Editing a minibinder against a halobacterial TrkA-N domain protein

The target was a TrkA-N domain-containing protein from Halobacteria, and the sequence used may represent a single domain of it: MADISAIVAGPDAEDLAGELESHDVAVSHIDGAVTGGTLDDAGIDDAALFVLTDLTEATGIAVAKERNPDVRAIVYATETLPEFAKGQTDLAVDPDLLSAAVVADELVADA

The starting binder was a helical miniprotein of 65 residues: SRKMTLKEALAFSLIQYYAFDEIFKVAYELEDLTGDKRIVKNAYKAMLEAVRETNKLIDEAKKEQ

The two are predicted to dock like this:
């Protein structure tokens, strides 16, 4: 089984981190600004997944991809994705439409 | 000149976010019309630089509180 790590940036009311951990994914959290520094501290260089739940930090997707071009960027939020993020977001899911359990299954199957 | 407050730096960050939202709409339209892949590529580079500088302003403002 390959070791998979993920970063969850923003609030996690649906406990996506818990669902990912149930699949043996190591999860690091960013609680505030998504910057080069906070991404480095969270392990972006080795992360398979970057999950963003707070779209005010959506510019962080571009920073994450700059540091790790292979990372999959996932938006788990109800808001409309800004135009600058659409080309770099690999999956955008509305929590009101798909549960964290379903999303975690999908993310692990594709990793 | 005076130092930027945290509230001002955060407001600028928000304005910048929406400005890039509009800029990328135009950048994608121009790429579609011209076939020039550099337009969107250069927009991403400009956005990354702007975000780095704005995060510095926010960090500096936090230290002043």

The site on the target spanned helices and loops. It offered nonpolar surface at Leu55, Pro82 and Phe84 and at Ala62 and Val63, hydroxyl groups at Thr35, Thr56 and Thr59, and negative charges at Glu57, Glu66 and Glu83. The binder faced it with two helices. Each trial edited the best design so far, called the working design, and was compared with it. All structures and binding effects were computed, not measured.

Trial 1 combined Y17L in the binder's first helix with L48N in its second. Tyr17 had hydrogen-bonded to the backbone of target Leu55 and lain against Leu55, Thr56, Pro82 and Phe84, while Leu48 had touched target Ala62. In this variant, binding was predicted to be weaker than in the working design. No reliable pose emerged. Both edits removed nonpolar surface, a plausible cost, but their effects could not be separated.

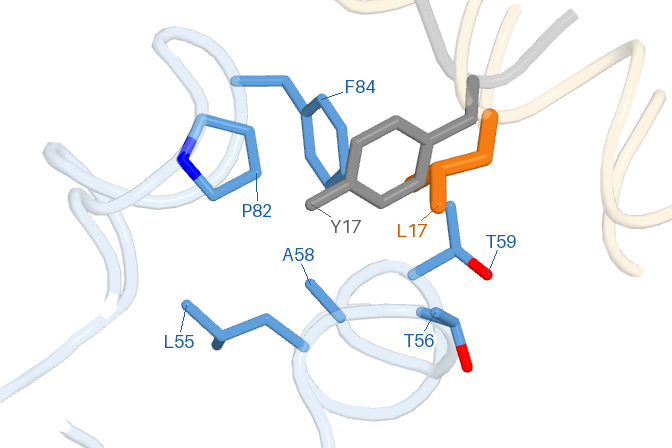
Y17L is shown with the old side chain in gray, the new one in orange and target residues, including Leu55, Pro82 and Phe84, in blue. Throughout, dashed lines are the polar contacts of just the one model drawn; the text goes by what most predictions agree on, which may be fewer bonds.

Trial 2 made the single edit L48Y at the leucine resting on target Ala62. Relative to the working design, L48Y weakened the modelled association. The new contacts were uncertain, but a large ring with a polar tip may fit poorly where a leucine lies against a target helix.

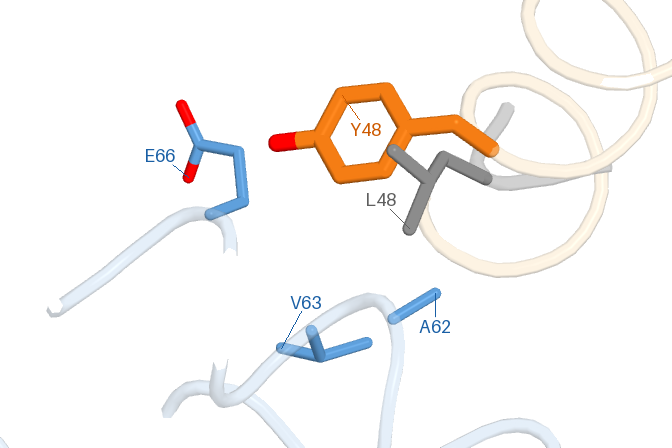
L48Y is shown beside target Ala62, Val63 and Glu66.

Trial 3 introduced V26K in the first helix, where the valine had no consistent contact with the target. Following V26K, predicted binding was essentially unaltered, and the edit was not kept. The variant could not be placed with confidence, although the result suited a position outside the interface.

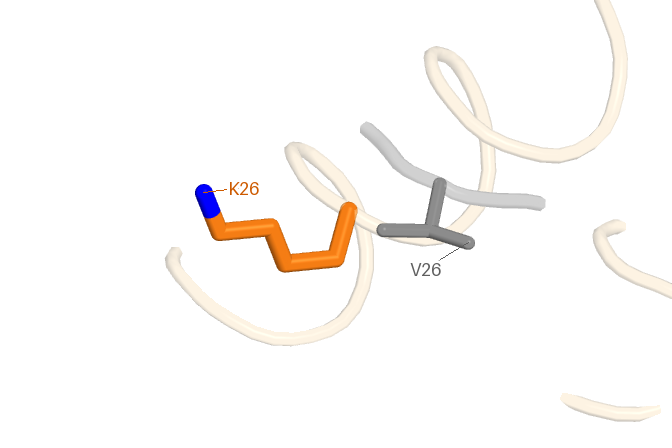
V26K is shown with no target residue near enough to draw.

Trial 4 paired Y44H with L48F in the second helix. Tyr44 had hydrogen-bonded to the backbone of target Phe84 and leaned on Gln88, and binder Leu48 had met target Ala62. The computed interface was likely worse than that of the working design. There was no dependable pose to inspect. The shorter histidine may have missed the backbone bond, the phenylalanine may have crowded the target helix, or both.

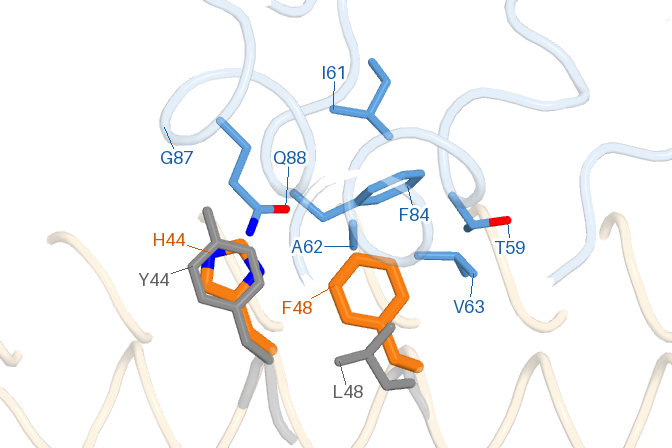
Y44H and L48F are overlaid on the earlier design's pose, near target Ala62, Phe84, Gly87 and Gln88.

Trial 5 tested R52Y, replacing a second-helix arginine that formed a salt bridge with target Glu66. With R52Y, the binder was predicted to hold the target about as firmly, and the arginine stayed. The tyrosine only grazed target Arg67. The salt bridge therefore seemed to contribute little, as is common when water competes for both charges.

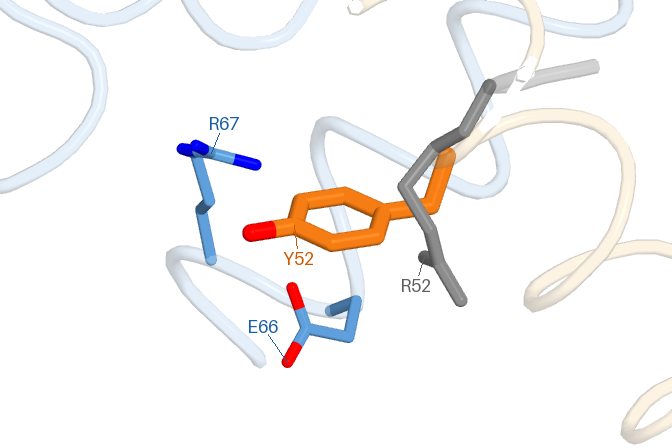
R52Y is shown with target Glu66 and Arg67.

Trial 6 made D21Y in the first helix. Asp21 had rested against target Pro82 and hydrogen-bonded to the backbone of Glu83. The edit appeared detrimental to predicted binding. The variant's placement was uncertain, but a short carboxylate is well suited to accepting a bond from a backbone amide, and a bulky tyrosine probably could not reproduce that geometry.

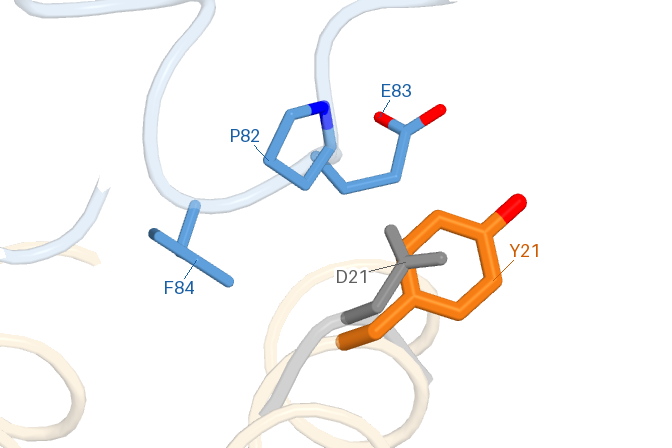
D21Y is overlaid on the earlier design's pose, beside target Pro82, Glu83 and Phe84.

Trial 7 tried Y17A, removing the ring that touched target Leu55, Thr56, Pro82 and Phe84, along with its backbone hydrogen bond. In the Y17A variant, modelled binding was about as strong as in the working design, which kept its tyrosine. Ala17 reached only Phe84. Elsewhere, binder Leu14 met target Thr56, while binder Ile58 touched target Thr35 and binder Asp59 hydrogen-bonded to it. These gains may have offset the loss.

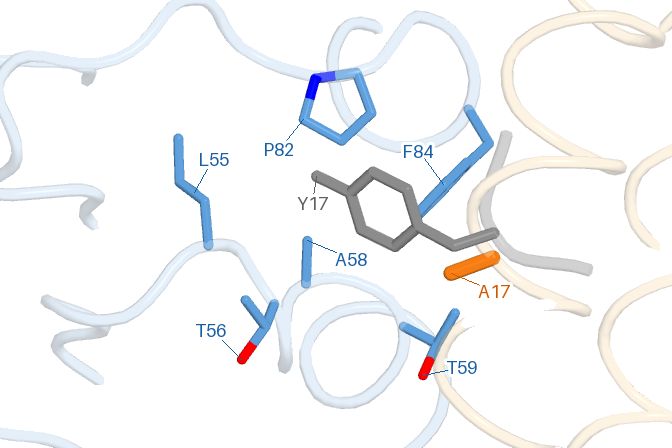
Y17A is shown among target Leu55, Thr56, Pro82 and Phe84.

Trial 8 introduced A9L at a first-helix alanine with no lasting target contact. Relative to the working design, A9L did not appreciably alter the predicted association, and it was set aside. Leu9 also stayed off the target. Binder Leu14 gained contact with target Thr56, and binder Asp59 a hydrogen bond to target Thr35, without evident benefit.

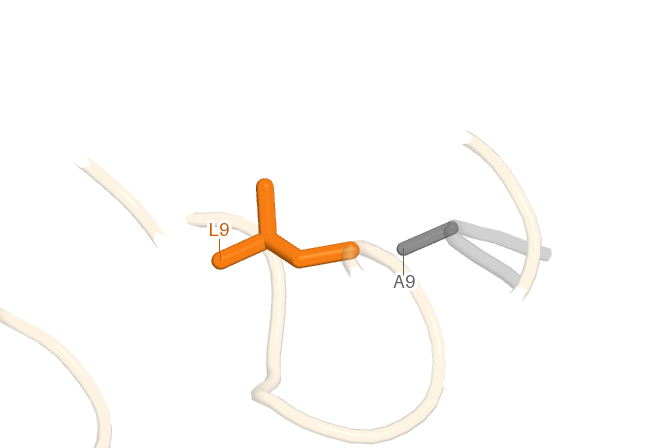
A9L is shown with no target residue within drawing range.

Trial 9 made N55Y in the second helix, where the asparagine had touched target Thr35. Following N55Y, predicted binding was enhanced. Tyr55 lay against target Val34, Thr35 and Val63 and hydrogen-bonded to the backbones of Val34 and Gly60. Binder Leu14 also engaged target Thr56, and binder Ile58 and Asp59 engaged target Thr35. The longer side chain may have helped by reaching surface that asparagine could not. N55Y entered the working design.

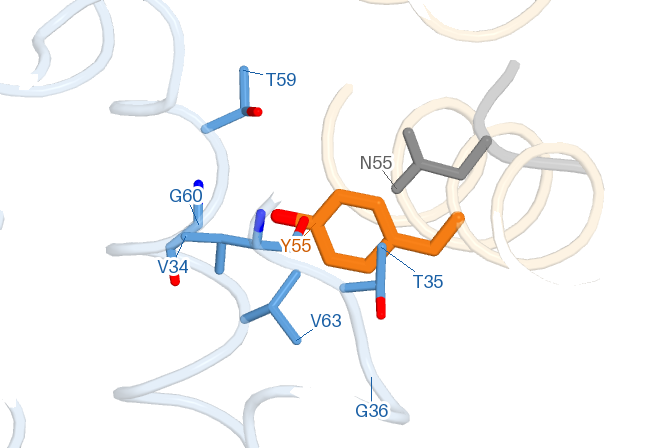
N55Y is shown with target Val34, Thr35, Gly60 and Val63.

Trial 10 combined L14K with Y55D. Leu14, in the first helix, had touched target Thr56, and Tyr55 had made the contacts just described. The computed interface was likely on a par with that of the working design, so neither edit was adopted. Lys14 found no stable partner, Asp55 touched only target Thr35, and binder Phe20, Leu48 and Ile58 lost contact with target Phe84, Val63 and Thr35, respectively. The contacts did not explain the unchanged result, which cautioned against treating Tyr55 as indispensable.

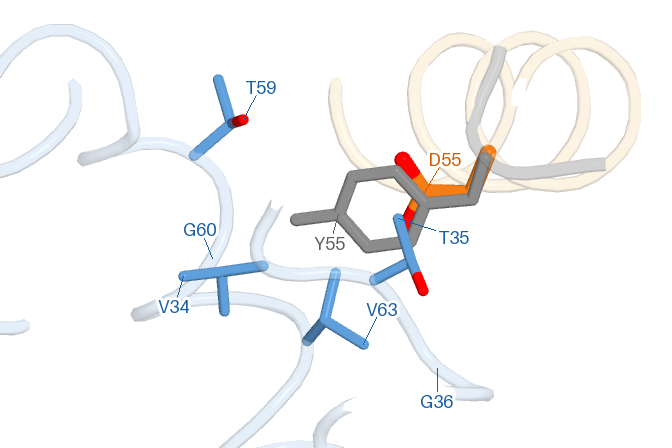
Y55D is shown with target Val34, Thr35, Gly60 and Val63.

Trial 11 tested L48A, shortening the leucine that now lay against target Ala62 and Val63. With L48A, the binder was predicted to hold the target far less firmly. No trustworthy pose was obtained. Together with L48Y, this suggested a need for a medium-sized nonpolar side chain, with alanine leaving a gap and tyrosine taking too much room.

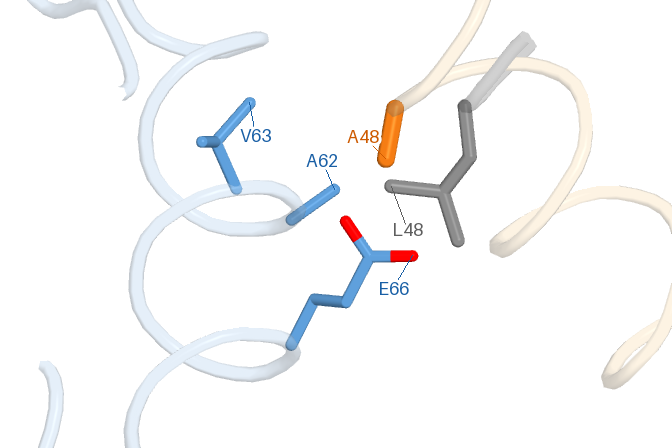
L48A is shown beside target Ala62, Val63 and Glu66.

Trial 12 made Y17L alone, at the ring lying against target Leu55, Thr56, Pro82 and Phe84. The edit appeared highly detrimental to modelled binding, and the new contacts could not be established. Loss of the ring was an incomplete explanation, because alanine had been tolerated. The branched leucine may have fitted badly where a flat ring or a small methyl group could sit, or the position may have grown less forgiving after N55Y.

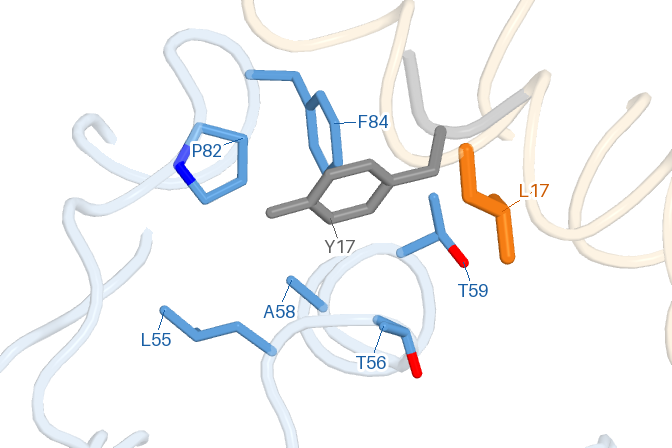
Y17L is overlaid on the earlier design's pose, among target Leu55, Thr56, Pro82 and Phe84.

Trial 13 paired S13R in the first helix with K62L in the second. Ser13 had made no regular target contact, and Lys62 had only brushed target Ala33 and Thr38. In this variant, predicted binding was far stronger than in the working design. Arg13 formed a salt bridge with target Glu57, while Leu62 skimmed Thr38. Binder Tyr55 settled against target Gly60 but lost its backbone bond to Val34, and binder Leu14 left target Thr56. The new charge pair on this acidic surface was the likeliest cause, although neither edit was tested alone. Both were carried forward.

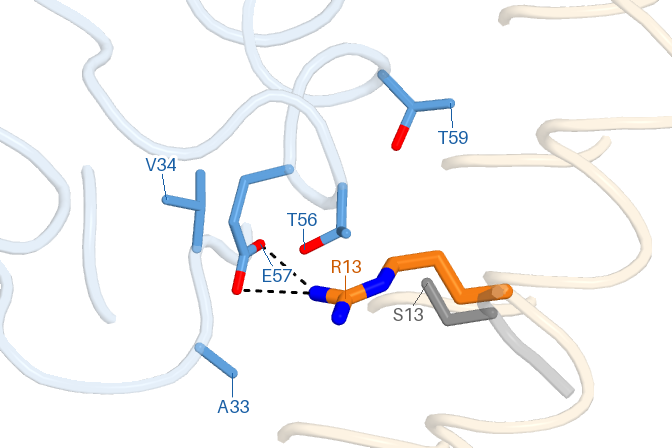
S13R is shown with target Thr56, Glu57 and Thr59.

Trial 14 introduced D21L. Asp21 now touched target Pro82 and Phe84 and still bonded to the backbone of Glu83. Relative to the working design, D21L greatly weakened the computed association. The binder could not be positioned reliably. Leucine is close to aspartate in shape but has no side-chain hydrogen bond acceptor, so this result and D21Y both pointed to the importance of the backbone bond.

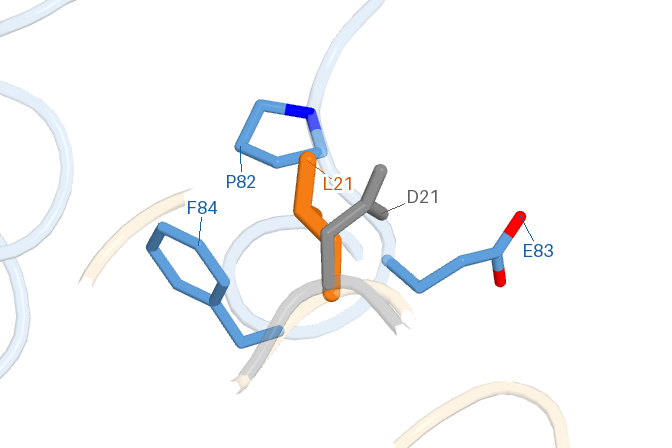
D21L is overlaid on the earlier design's pose, beside target Pro82, Glu83 and Phe84.

Trial 15 made V51M at a second-helix valine that sat against target Thr59. Following V51M, predicted binding was sharply reduced. Met51 still touched Thr59, but binder Leu48 lost target Val63, and binder Tyr55 shifted its packing from target Gly60 to Thr59. Binder Tyr17 regained its backbone bond to target Leu55. The longer methionine may have disturbed the fit of its neighbours.

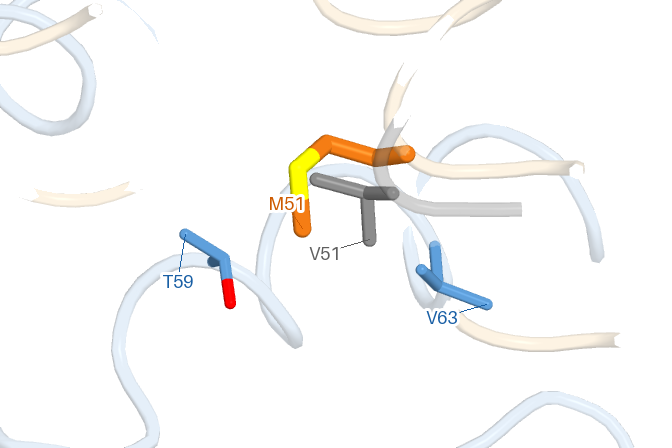
V51M is shown with target Thr59 and Val63.

Trial 16 tried V51N at the same valine facing target Thr59. The modelled interface was likely worse than that of the working design. Asn51 hydrogen-bonded to Thr59, and binder Arg13 and Tyr17 gained bonds to the target backbone. Binder Tyr55 reached target Ala33 but lost its contact with Val34 and its bond to Thr59, and binder Phe20 left target Phe84. The new polar bonds apparently did not replace the compact nonpolar fit of valine.

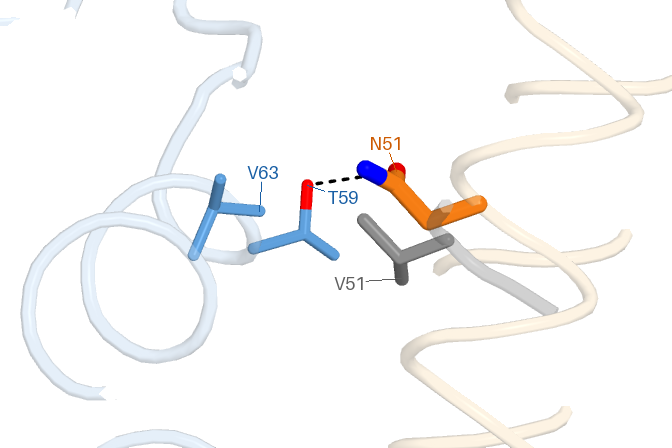
V51N is shown with target Thr59 and Val63.

Trial 17 returned to A9L, where the alanine still had no consistent target contact. With A9L, the binder was predicted to hold the target more firmly, and the edit was kept. Leu9 made no lasting contact itself, but binder Leu14 again met target Thr56. An indirect effect on the first helix was possible, though that contact had also appeared in trial 8 without benefit and so did not explain the gain. The same edit can evidently fare differently once other positions have changed.

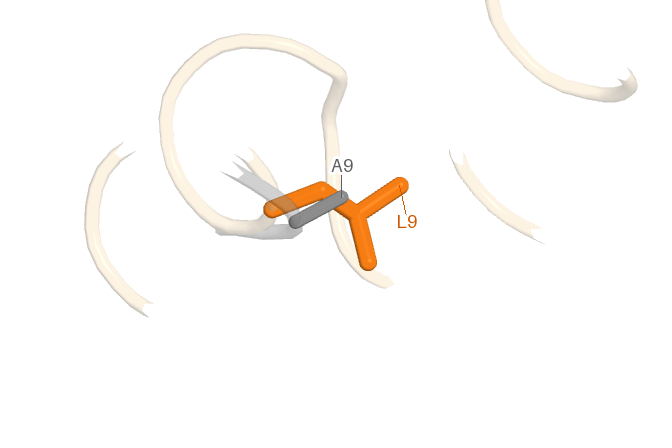
A9L is shown with no target residue close enough to appear.

The best design overall carried A9L, S13R, N55Y and K62L, and was predicted to bind far better than the start, with a confidently modelled interface: SRKMTLKELLAFRLIQYYAFDEIFKVAYELEDLTGDKRIVKNAYKAMLEAVRETYKLIDEALKEQ

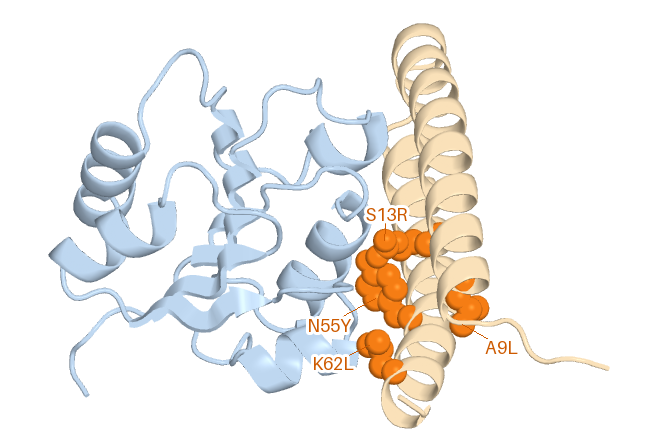
The final complex is shown with the target in pale blue, the binder in pale orange and the side chains changed by A9L, S13R, N55Y and K62L as orange spheres.

On the binder's first helix, the predictions favored a short hydrogen bond acceptor, Asp21, at the backbone of target Glu83, and probably a long positive side chain, Arg13, opposite target Glu57, although Arg13 was only tested together with Leu62. Binder Tyr17, Phe20 and Phe24, joined by Met47 from the second helix, supplied nonpolar cover for target Phe84. Leu9 helped away from the interface, but only with the other retained edits present.

On the second helix, the predictions favored closely sized aliphatic side chains, with Leu48 on target Ala62 and Val63 and Val51 on target Thr59. Flanking them, tyrosines combined packing with backbone hydrogen bonds, Tyr44 to target Phe84 and Gly87 and Tyr55 to target Gly60, although Tyr44 was never edited alone and Asp55 was tolerated alongside Lys14. Binder Ile58 and Asp59 met target Thr35, while the salt bridge from binder Arg52 seemed dispensable. The substitutions to avoid, by these predictions, were leucine at binder position 17, leucine or tyrosine at 21, alanine or tyrosine at 48, and methionine or asparagine at 51.